# Editing a nanobody against a helix-turn-helix regulator

The target is a helix-turn-helix transcriptional regulator from Bacillaceae, possibly a single domain of it.

Target sequence: MVKSLGFRIQQLRKEKGFTQSFVAKKIGYKYSSIISEIESDKKKISAEKLYLLSEIFDVDINEFYKDEKSQNENILI

Starting nanobody, numbered sequentially along the chain: DVQLQESGGGLVQAGGSLRLSCAASGSVETIINRGWWRQAPGKEREFVARIGVDDRTKLADSVKGRFTISIDSAENTLALQMNRLKPEDTAVYYCFALMVGKYWGQGTQVTVSS

Folding the sequences together gives this model.
Amino acid sequence: MVKSLGFRIQQLRKEKGFTQSFVAKKIGYKYSSIISEIESDKKKISAEKLYLLSEIFDVDINEFYKDEKSQNENILI
Amino acid sequence: DVQLQESGGGLVQAGGSLRLSCAASGSVETIINRGWWRQAPGKEREFVARIGVDDRTKLADSVKGRFTISIDSAENTLALQMNRLKPEDTAVYYCFALMVGKYWGQGTQVTVSS
Repeated sequence: MVKSLGFRIQQLRKEKGFTQSFVAKKIGYKYSSIISEIESDKKKISAEKLYLLSEIFDVDINEFYKDEKSQNENILI
Repeated sequence: DVQLQESGGGLVQAGGSLRLSCAASGSVETIINRGWWRQAPGKEREFVARIGVDDRTKLADSVKGRFTISIDSAENTLALQMNRLKPEDTAVYYCFALMVGKYWGQGTQVTVSS
């Protein structure tokens, strides 16, 4: 099953132990509901804010795009 | 936005120590990571050390075991403890903060004489 970008963001956030509110504040959002919407794929996230997430989570940005299809073919955006 | 002010640079003999400080003011609660970069004459700016949101640190291989990065949260001050200094550590050291935006200090000169 292909995992969405929102799913990967939530997976990494939970793995690192961060709340949605904490992450929202760090990437310039006032309300944690925006993070919830991004994680459920109801809202898209800009490349700039995705970069900030990679720094918050201390991971390579490619970790957001790992799924069964992309692991062998490089990440396409 | 934030303002960054470095201090603590100077002249030191090889084998000596220095402690750099970087005071941050403004919207400091939104900072994602902070760190130090340095630039020697005729070279590109290079990474030295950073500290992240959960106090995880990363240091350049050239300074591991000699430099330590920390934050004094009470004074909102980033520190770089530099021990066993070498002439090749001579550079202007810049404080850096990542947030929604990138912010740099003015730089502080560190000179290590042999």

All structures and outcomes here come from computer prediction; none is measured in an assay.

## Mutant 1: T30V + R56E

What happens if the binder loses a hydroxyl in CDR1 and reverses a charge in CDR2?

Result: Predicted binding is far weaker, with no reliable pose. Binder Thr30 only grazes target Lys25 and Lys26, whereas binder Arg56 forms a salt bridge with target Asp58, despite lying near the like-charged Lys16. Glutamate would repel Asp58, making R56E the likelier cause, although the edits are not separated. The starting sequence remains the working design.

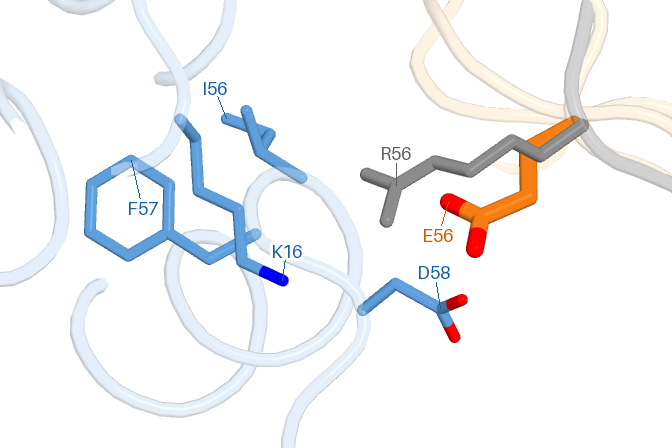
R56E overlaid on the earlier pose near target Lys16 and Asp58, with the old side chain gray, the new one orange and target residues blue. These views use one predicted model apiece and draw its polar contacts as dashes; only those that persist from model to model count as bonds in the text.

## Mutant 2: N33Y

How does an aromatic ring fare in place of a small amide in CDR1?

Result: The modelled interaction gets much weaker. Binder Asn33 hydrogen-bonds to Glu55 on a target helix. Tyrosine can also donate a hydrogen bond, but its hydroxyl sits at the end of a long, rigid ring that probably does not fit here. Asn33 stays.

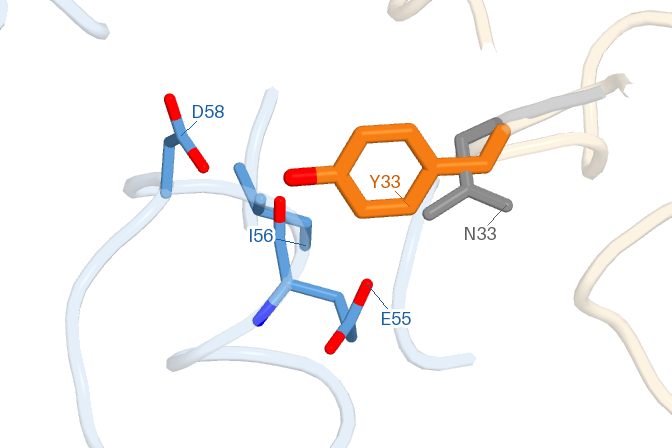
N33Y superimposed on the earlier pose, beside target Glu55, Ile56 and Asp58.

## Mutant 3: R56T

What does a short, neutral side chain do at binder position 56?

Result: Predicted affinity decreases sharply, and the binder cannot be placed with confidence. Threonine removes the repulsion from target Lys16 but also gives up the salt bridge to Asp58. Length or positive charge near that loop aspartate apparently matters more, and the edit is dropped.

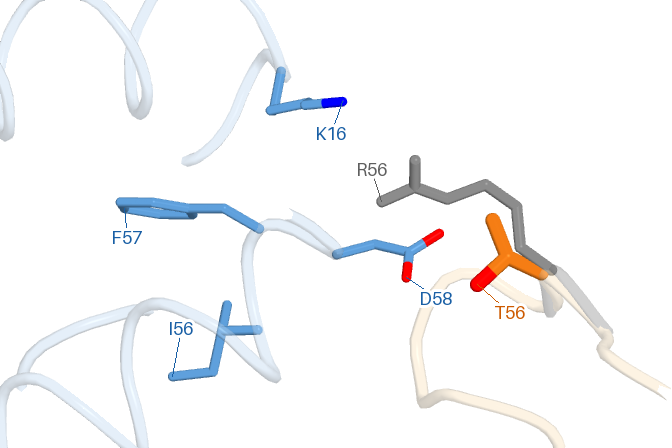
R56T laid onto the earlier pose, near target Lys16, Phe57 and Asp58.

## Mutant 4: E29D

What comes of shortening an acidic CDR1 side chain by one carbon?

Result: Predicted binding is stronger. Binder Glu29 makes a backbone hydrogen bond to target Lys26. Asp29 keeps it and adds a salt bridge to Lys25. Since the charge is unchanged, the shorter side chain seems to position its carboxylate better. This mutant becomes the working design.

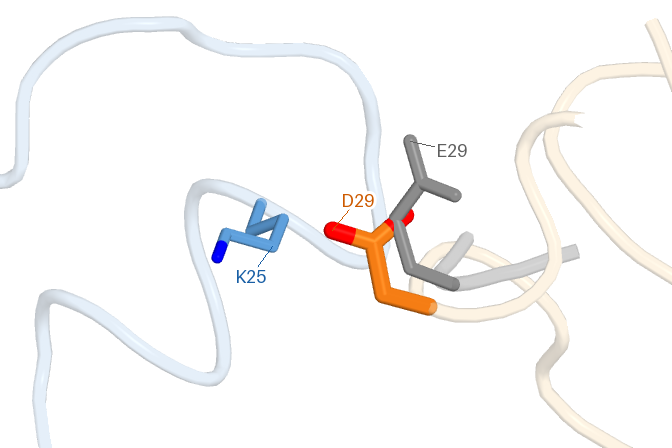
E29D beside target Lys25.

## Mutant 5: T30L + G101N

How does the binder respond to leucine in CDR1 together with asparagine in CDR3?

Result: It is predicted to bind better. Where binder Thr30 merely brushes the target, Leu30 rests against Lys25, whose long hydrocarbon stem suits a nonpolar partner. Binder position 101 has no lasting contact before or after. The new packing is a plausible explanation, but an indirect effect of G101N cannot be excluded. Both edits are carried forward.

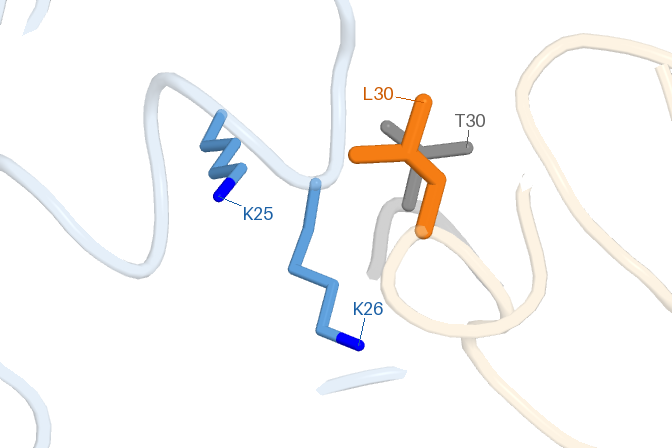
T30L next to target Lys25 and Lys26.

## Mutant 6: V53I

What difference does one extra carbon make in CDR2?

Result: Predicted affinity is about the same. Binder Val53 lies against a hydrophobic patch formed by target Phe18, Phe22 and Ile56, and isoleucine touches the same residues. The patch appears to accept either branched side chain. The working design keeps valine.

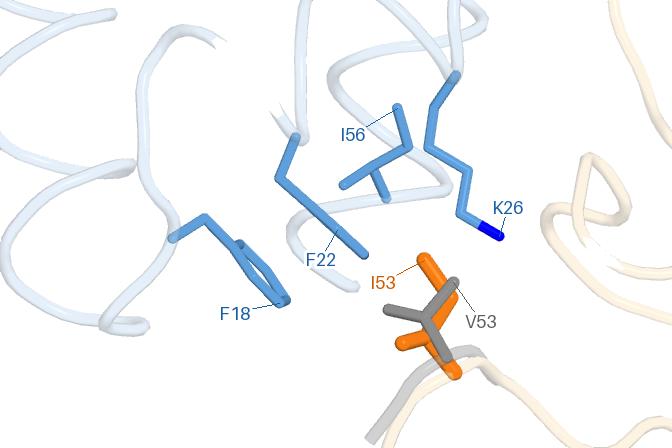
V53I among target Phe18, Phe22 and Ile56.

## Mutant 7: D29T + I32L + R56Y + V100L

What follows when two charges are removed and two aliphatic residues become leucine?

Result: The modelled interaction gets far weaker, and no dependable pose emerges. The binder gives up the charges that pair Asp29 with target Lys25 and Arg56 with target Asp58. It also reshapes Ile32, which nestles against target Lys26, Leu52, Glu55 and Ile56, and Val100, which meets target Ile27 and Leu52. Any of these edits could contribute, and none is kept.

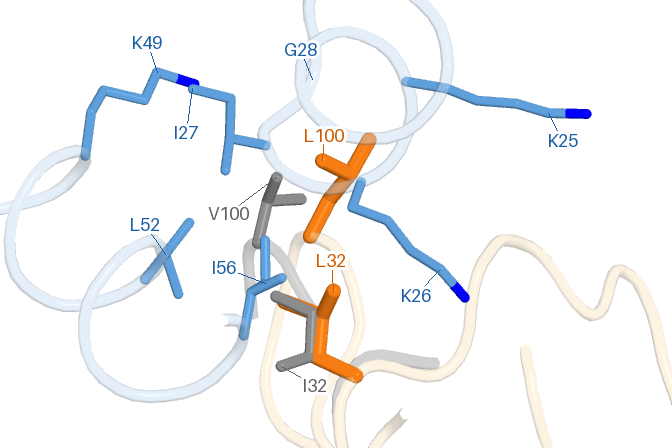
I32L and V100L overlaid on the earlier pose, near target Lys26, Ile27, Leu52 and Ile56.

## Mutant 8: N33R + R56Y

What if CDR1 gains an arginine while CDR2 trades one for tyrosine?

Result: Predicted binding is much weaker. Arginine at binder position 33 would complement target Glu55 in charge, but may be too long for the space. Tyrosine cannot reproduce the salt bridge from binder Arg56 to target Asp58, and may also lose its hydrogen bond to the Phe57 backbone. Both positions have already proved sensitive, so neither edit can be singled out. Both are discarded.

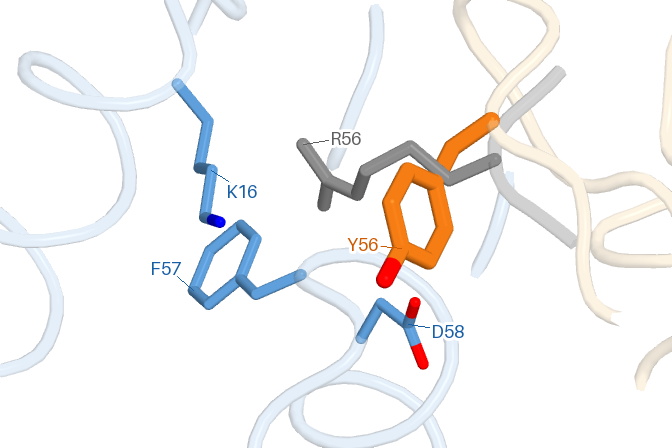
R56Y near target Lys16, Phe57 and Asp58.

## Mutant 9: I31V + L98N

How do a trimmed CDR1 side chain and a polar CDR3 residue work together?

Result: This mutant is predicted to bind far worse. Binder Ile31 hydrogen-bonds to target Lys26 through the backbone, which valine could also do. Binder Leu98 lies along a target helix, against Tyr51, Leu52 and Glu55. An amide on that largely nonpolar contact is the more probable problem, though it is not tested alone. The working design is unchanged.

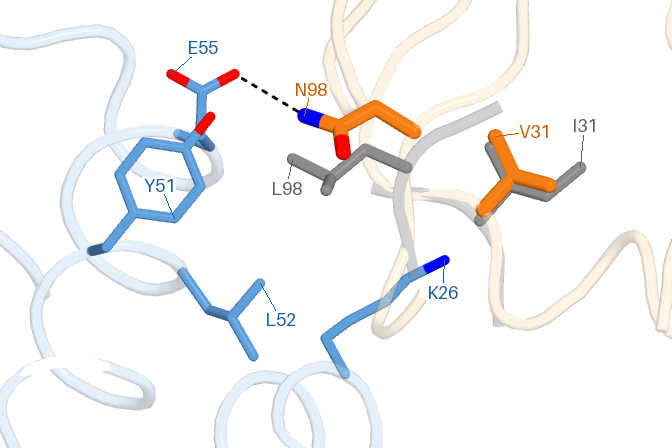
L98N and I31V with target Lys26, Tyr51, Leu52 and Glu55.

## Mutant 10: L98I

What is the effect of swapping leucine for its isomer in CDR3?

Result: Predicted affinity decreases steeply, leaving the binder's placement uncertain. Isoleucine matches leucine in size and nonpolar character but branches closer to the backbone. The fit against target Tyr51, Leu52 and Glu55 therefore seems to depend on shape as well as hydrophobicity. Binder Leu98 stays.

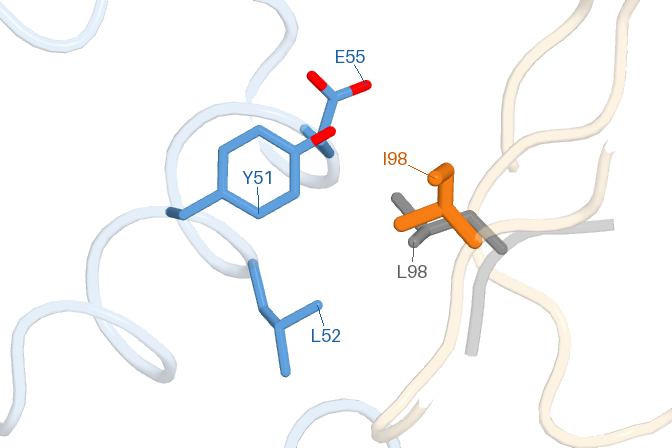
L98I beside target Tyr51, Leu52 and Glu55.

## Mutant 11: I31V + I32S + R50M + L98N

What happens with edits spread across all three CDRs?

Result: Predicted binding is far weaker. The I31V + L98N pair has already been costly. In addition, serine removes most of the nonpolar surface that binder Ile32 offers to target Leu52 and Ile56, and methionine cannot form the salt bridge from binder Arg50 to target Asp58. Their individual costs remain unknown, and the mutant is set aside.

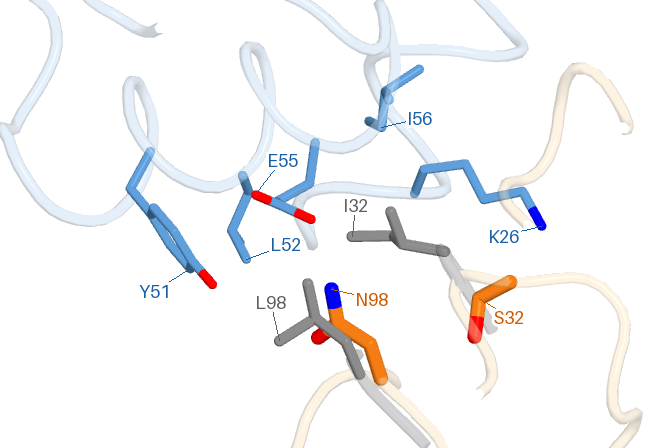
I32S and L98N superimposed on the earlier pose, near target Tyr51, Leu52, Glu55 and Ile56.

## Mutant 12: D29K + I32T

How does CDR1 respond to a charge reversal and a new hydroxyl?

Result: The modelled interaction gets much weaker, without a trustworthy pose. Lysine at binder position 29 would face target Lys25 and Lys26, turning attraction into repulsion. Threonine keeps the branching of binder Ile32 but is smaller and more polar, probably a poorer match for target Leu52 and Ile56. Either could explain the loss, and neither is adopted.

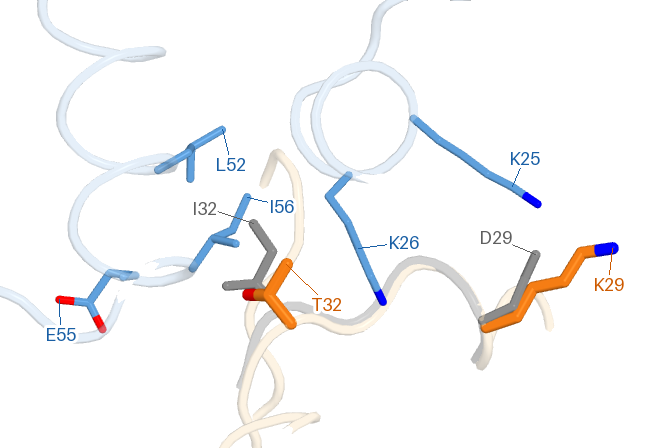
I32T and D29K laid onto the earlier pose, near target Lys25, Lys26, Leu52 and Ile56.

## Mutant 13: L98T

What does threonine do at binder position 98?

Result: The binder is predicted to bind much worse. Threonine branches near the backbone, like isoleucine, and is also shorter and polar. It presumably cannot cover target Tyr51 and Leu52 as leucine does, so leucine is retained.

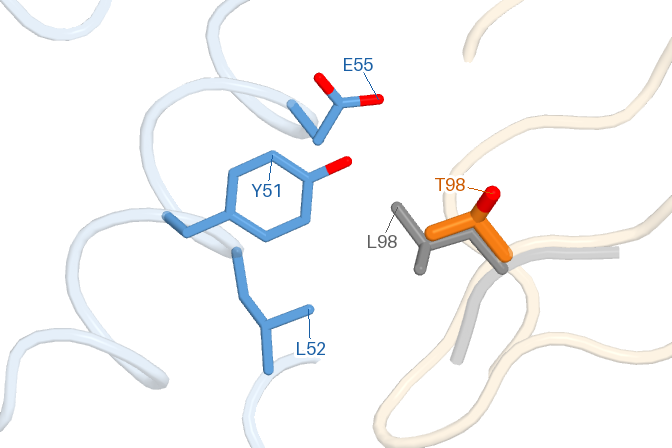
L98T next to target Tyr51, Leu52 and Glu55.

## Mutant 14: D54L + D55G + K58R

What comes of removing two acids from CDR2 and exchanging one base for another?

Result: Predicted affinity increases. None of the three original binder residues touches the target consistently. Leu54 now packs against target Phe18, extending the hydrophobic contact beside binder Val53, while Gly55 and Arg58 make no stable contact. Shedding negative charge may also help near target Asp58, so the credit cannot go to one edit. All three enter the working design.

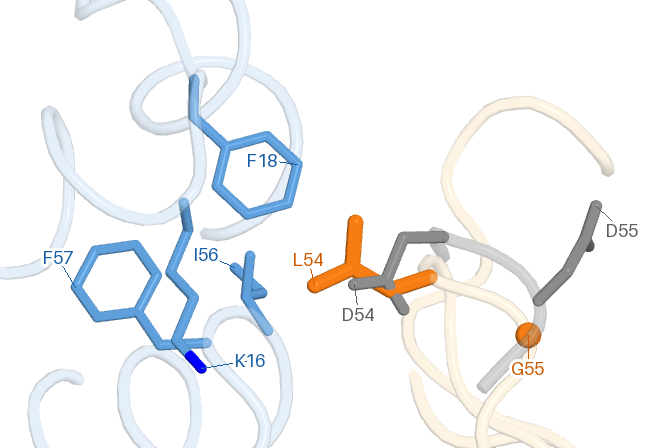
D54L and D55G near target Lys16, Phe18, Ile56 and Phe57.

## Mutant 15: N33T + V53I + R56K + T57A

How do four modest substitutions across CDR1 and CDR2 add up?

Result: The modelled interaction gets stronger. Binder Thr33 preserves the hydrogen bond to target Glu55. Binder Ile53 reaches target Phe22, which valine no longer touches in the working design, as well as Phe18 and Ile56. The neighbouring Leu54 gains contact with target Phe57.

Binder Lys56 still lies against target Asp58, without the salt bridge but also without the close approach to Lys16. That bridge is thus dispensable here, and a long, basic side chain may be enough. Binder position 57 has no steady contact either way. Broader hydrophobic packing could explain the gain, although V53I alone made no clear difference earlier. All four edits are kept.

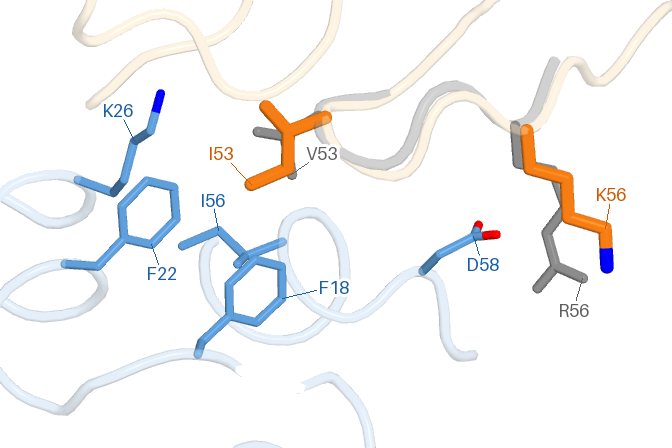
V53I and R56K with target Phe18, Phe22, Ile56 and Asp58.

## Mutant 16: L54W + K56H + M99W + V100E

What if three aromatic side chains and an acid are introduced together?

Result: Predicted binding is far weaker, and no convincing pose is found. Tryptophan may be too bulky where binder Leu54 meets target Phe18 and Phe57, or where binder Met99 skims target Leu52. Histidine offers target Asp58 less reach and charge than lysine. Glutamate at binder position 100 would put a charge against nonpolar target Ile27. These possibilities cannot be separated, and the working design stands.

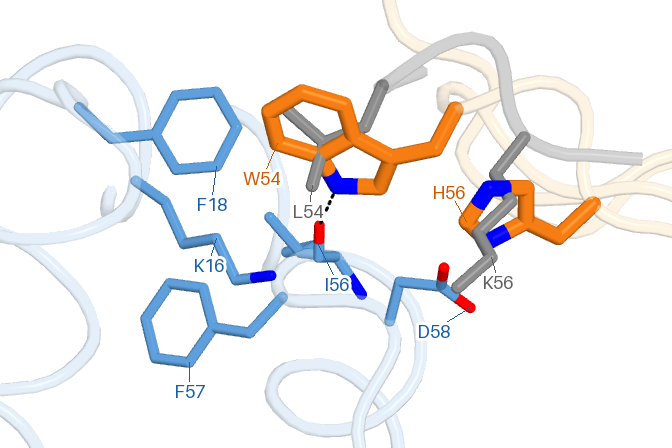
L54W and K56H near target Phe18, Phe57 and Asp58.

## Mutant 17: D29P + I32Y + L98I + V100I

How does the binder fare with proline and tyrosine in CDR1 and two isoleucines in CDR3?

Result: Predicted affinity decreases greatly. L98I was very damaging alone and could suffice here. Proline also removes the carboxylate that pairs with target Lys25, and tyrosine may overfill the space by target Leu52 and Ile56. Little can be inferred about V100I, beside target Ile27. None is carried forward.

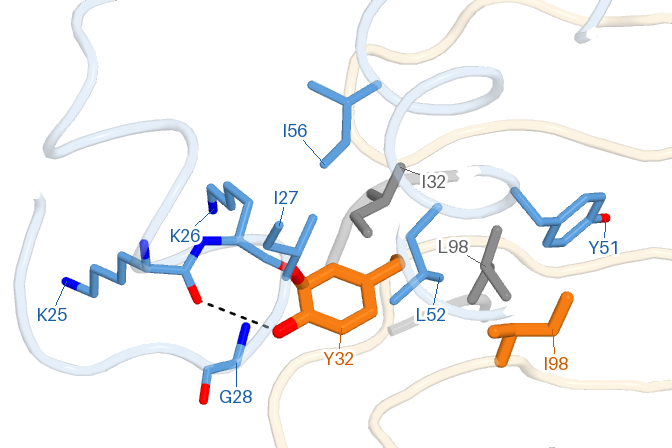
I32Y and L98I among target Lys26, Tyr51, Leu52 and Ile56.

## Mutant 18: I31G + L54S + K56P + L98D

What follows when four long side chains give way to shorter ones?

Result: This mutant is predicted to bind far worse. Glycine may loosen the binder backbone that bonds to target Lys26, serine sacrifices packing on target Phe18 and Phe57, and proline removes the charge beside target Asp58. Aspartate at binder position 98 would face nonpolar Leu52 and like-charged Glu55 on the target. No single cause is isolated, and the edits are dropped.

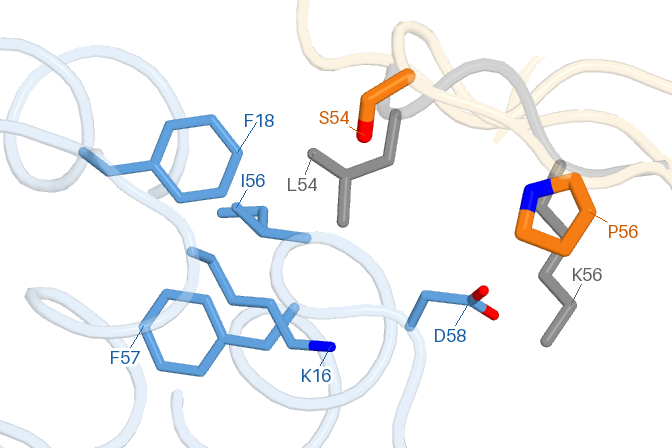
L54S and K56P overlaid on the earlier pose, near target Phe18, Phe57 and Asp58.

## What this target wants from a binder

The best design overall is mutant 15: DVQLQESGGGLVQAGGSLRLSCAASGSVDLIITRGWWRQAPGKEREFVARIGILGKARLADSVKGRFTISIDSAENTLALQMNRLKPEDTAVYYCFALMVNKYWGQGTQVTVSS

It carries E29D + T30L + N33T + V53I + D54L + D55G + R56K + T57A + K58R + G101N. Its pose is confidently modelled, and its predicted binding is far stronger than the starting nanobody's. In this complex, binder Arg50 forms a salt bridge with target Glu55, while binder Arg58 pairs with target Asp58.

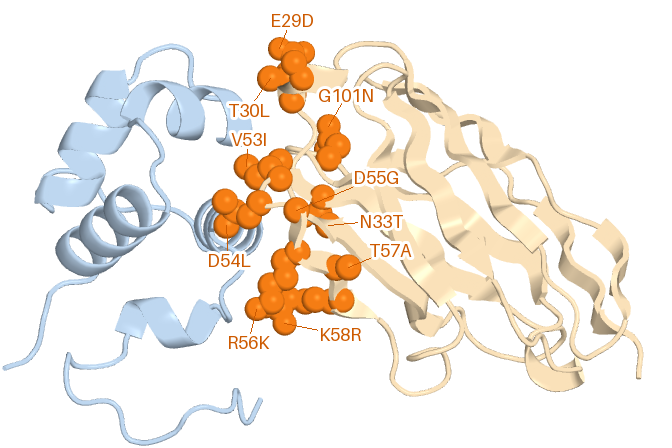
The final complex, with the target pale blue, the binder pale orange and side chains that differ from the start as orange spheres.

The predictions favor aliphatic side chains on the target's nonpolar surface. Binder position 98 prefers leucine against Tyr51 and Leu52. Position 53 takes valine or isoleucine against Phe18, Phe22 and Ile56, with leucine at 54 extending the contact to Phe57. Binder Ile32 and Val100 also carry packing, though neither was edited alone.

Around that surface, the predictions favor complementary polar groups. Facing target Lys25 and Lys26, the binder does best with Asp29, alongside Leu30 and the backbone hydrogen bond from Ile31. Target Glu55 suits a small hydrogen-bond donor, asparagine or threonine, at binder position 33. The acidic Glu55 and Asp58 are met by basic binder residues at 50, 56 and 58.

The clearest things to avoid are tyrosine at binder position 33, threonine at 56, and even isoleucine or threonine at 98. Charge reversals at 29 or 56 and polar replacements at 32 or 100 also look unfavorable in the predictions, but that evidence comes only from combined edits.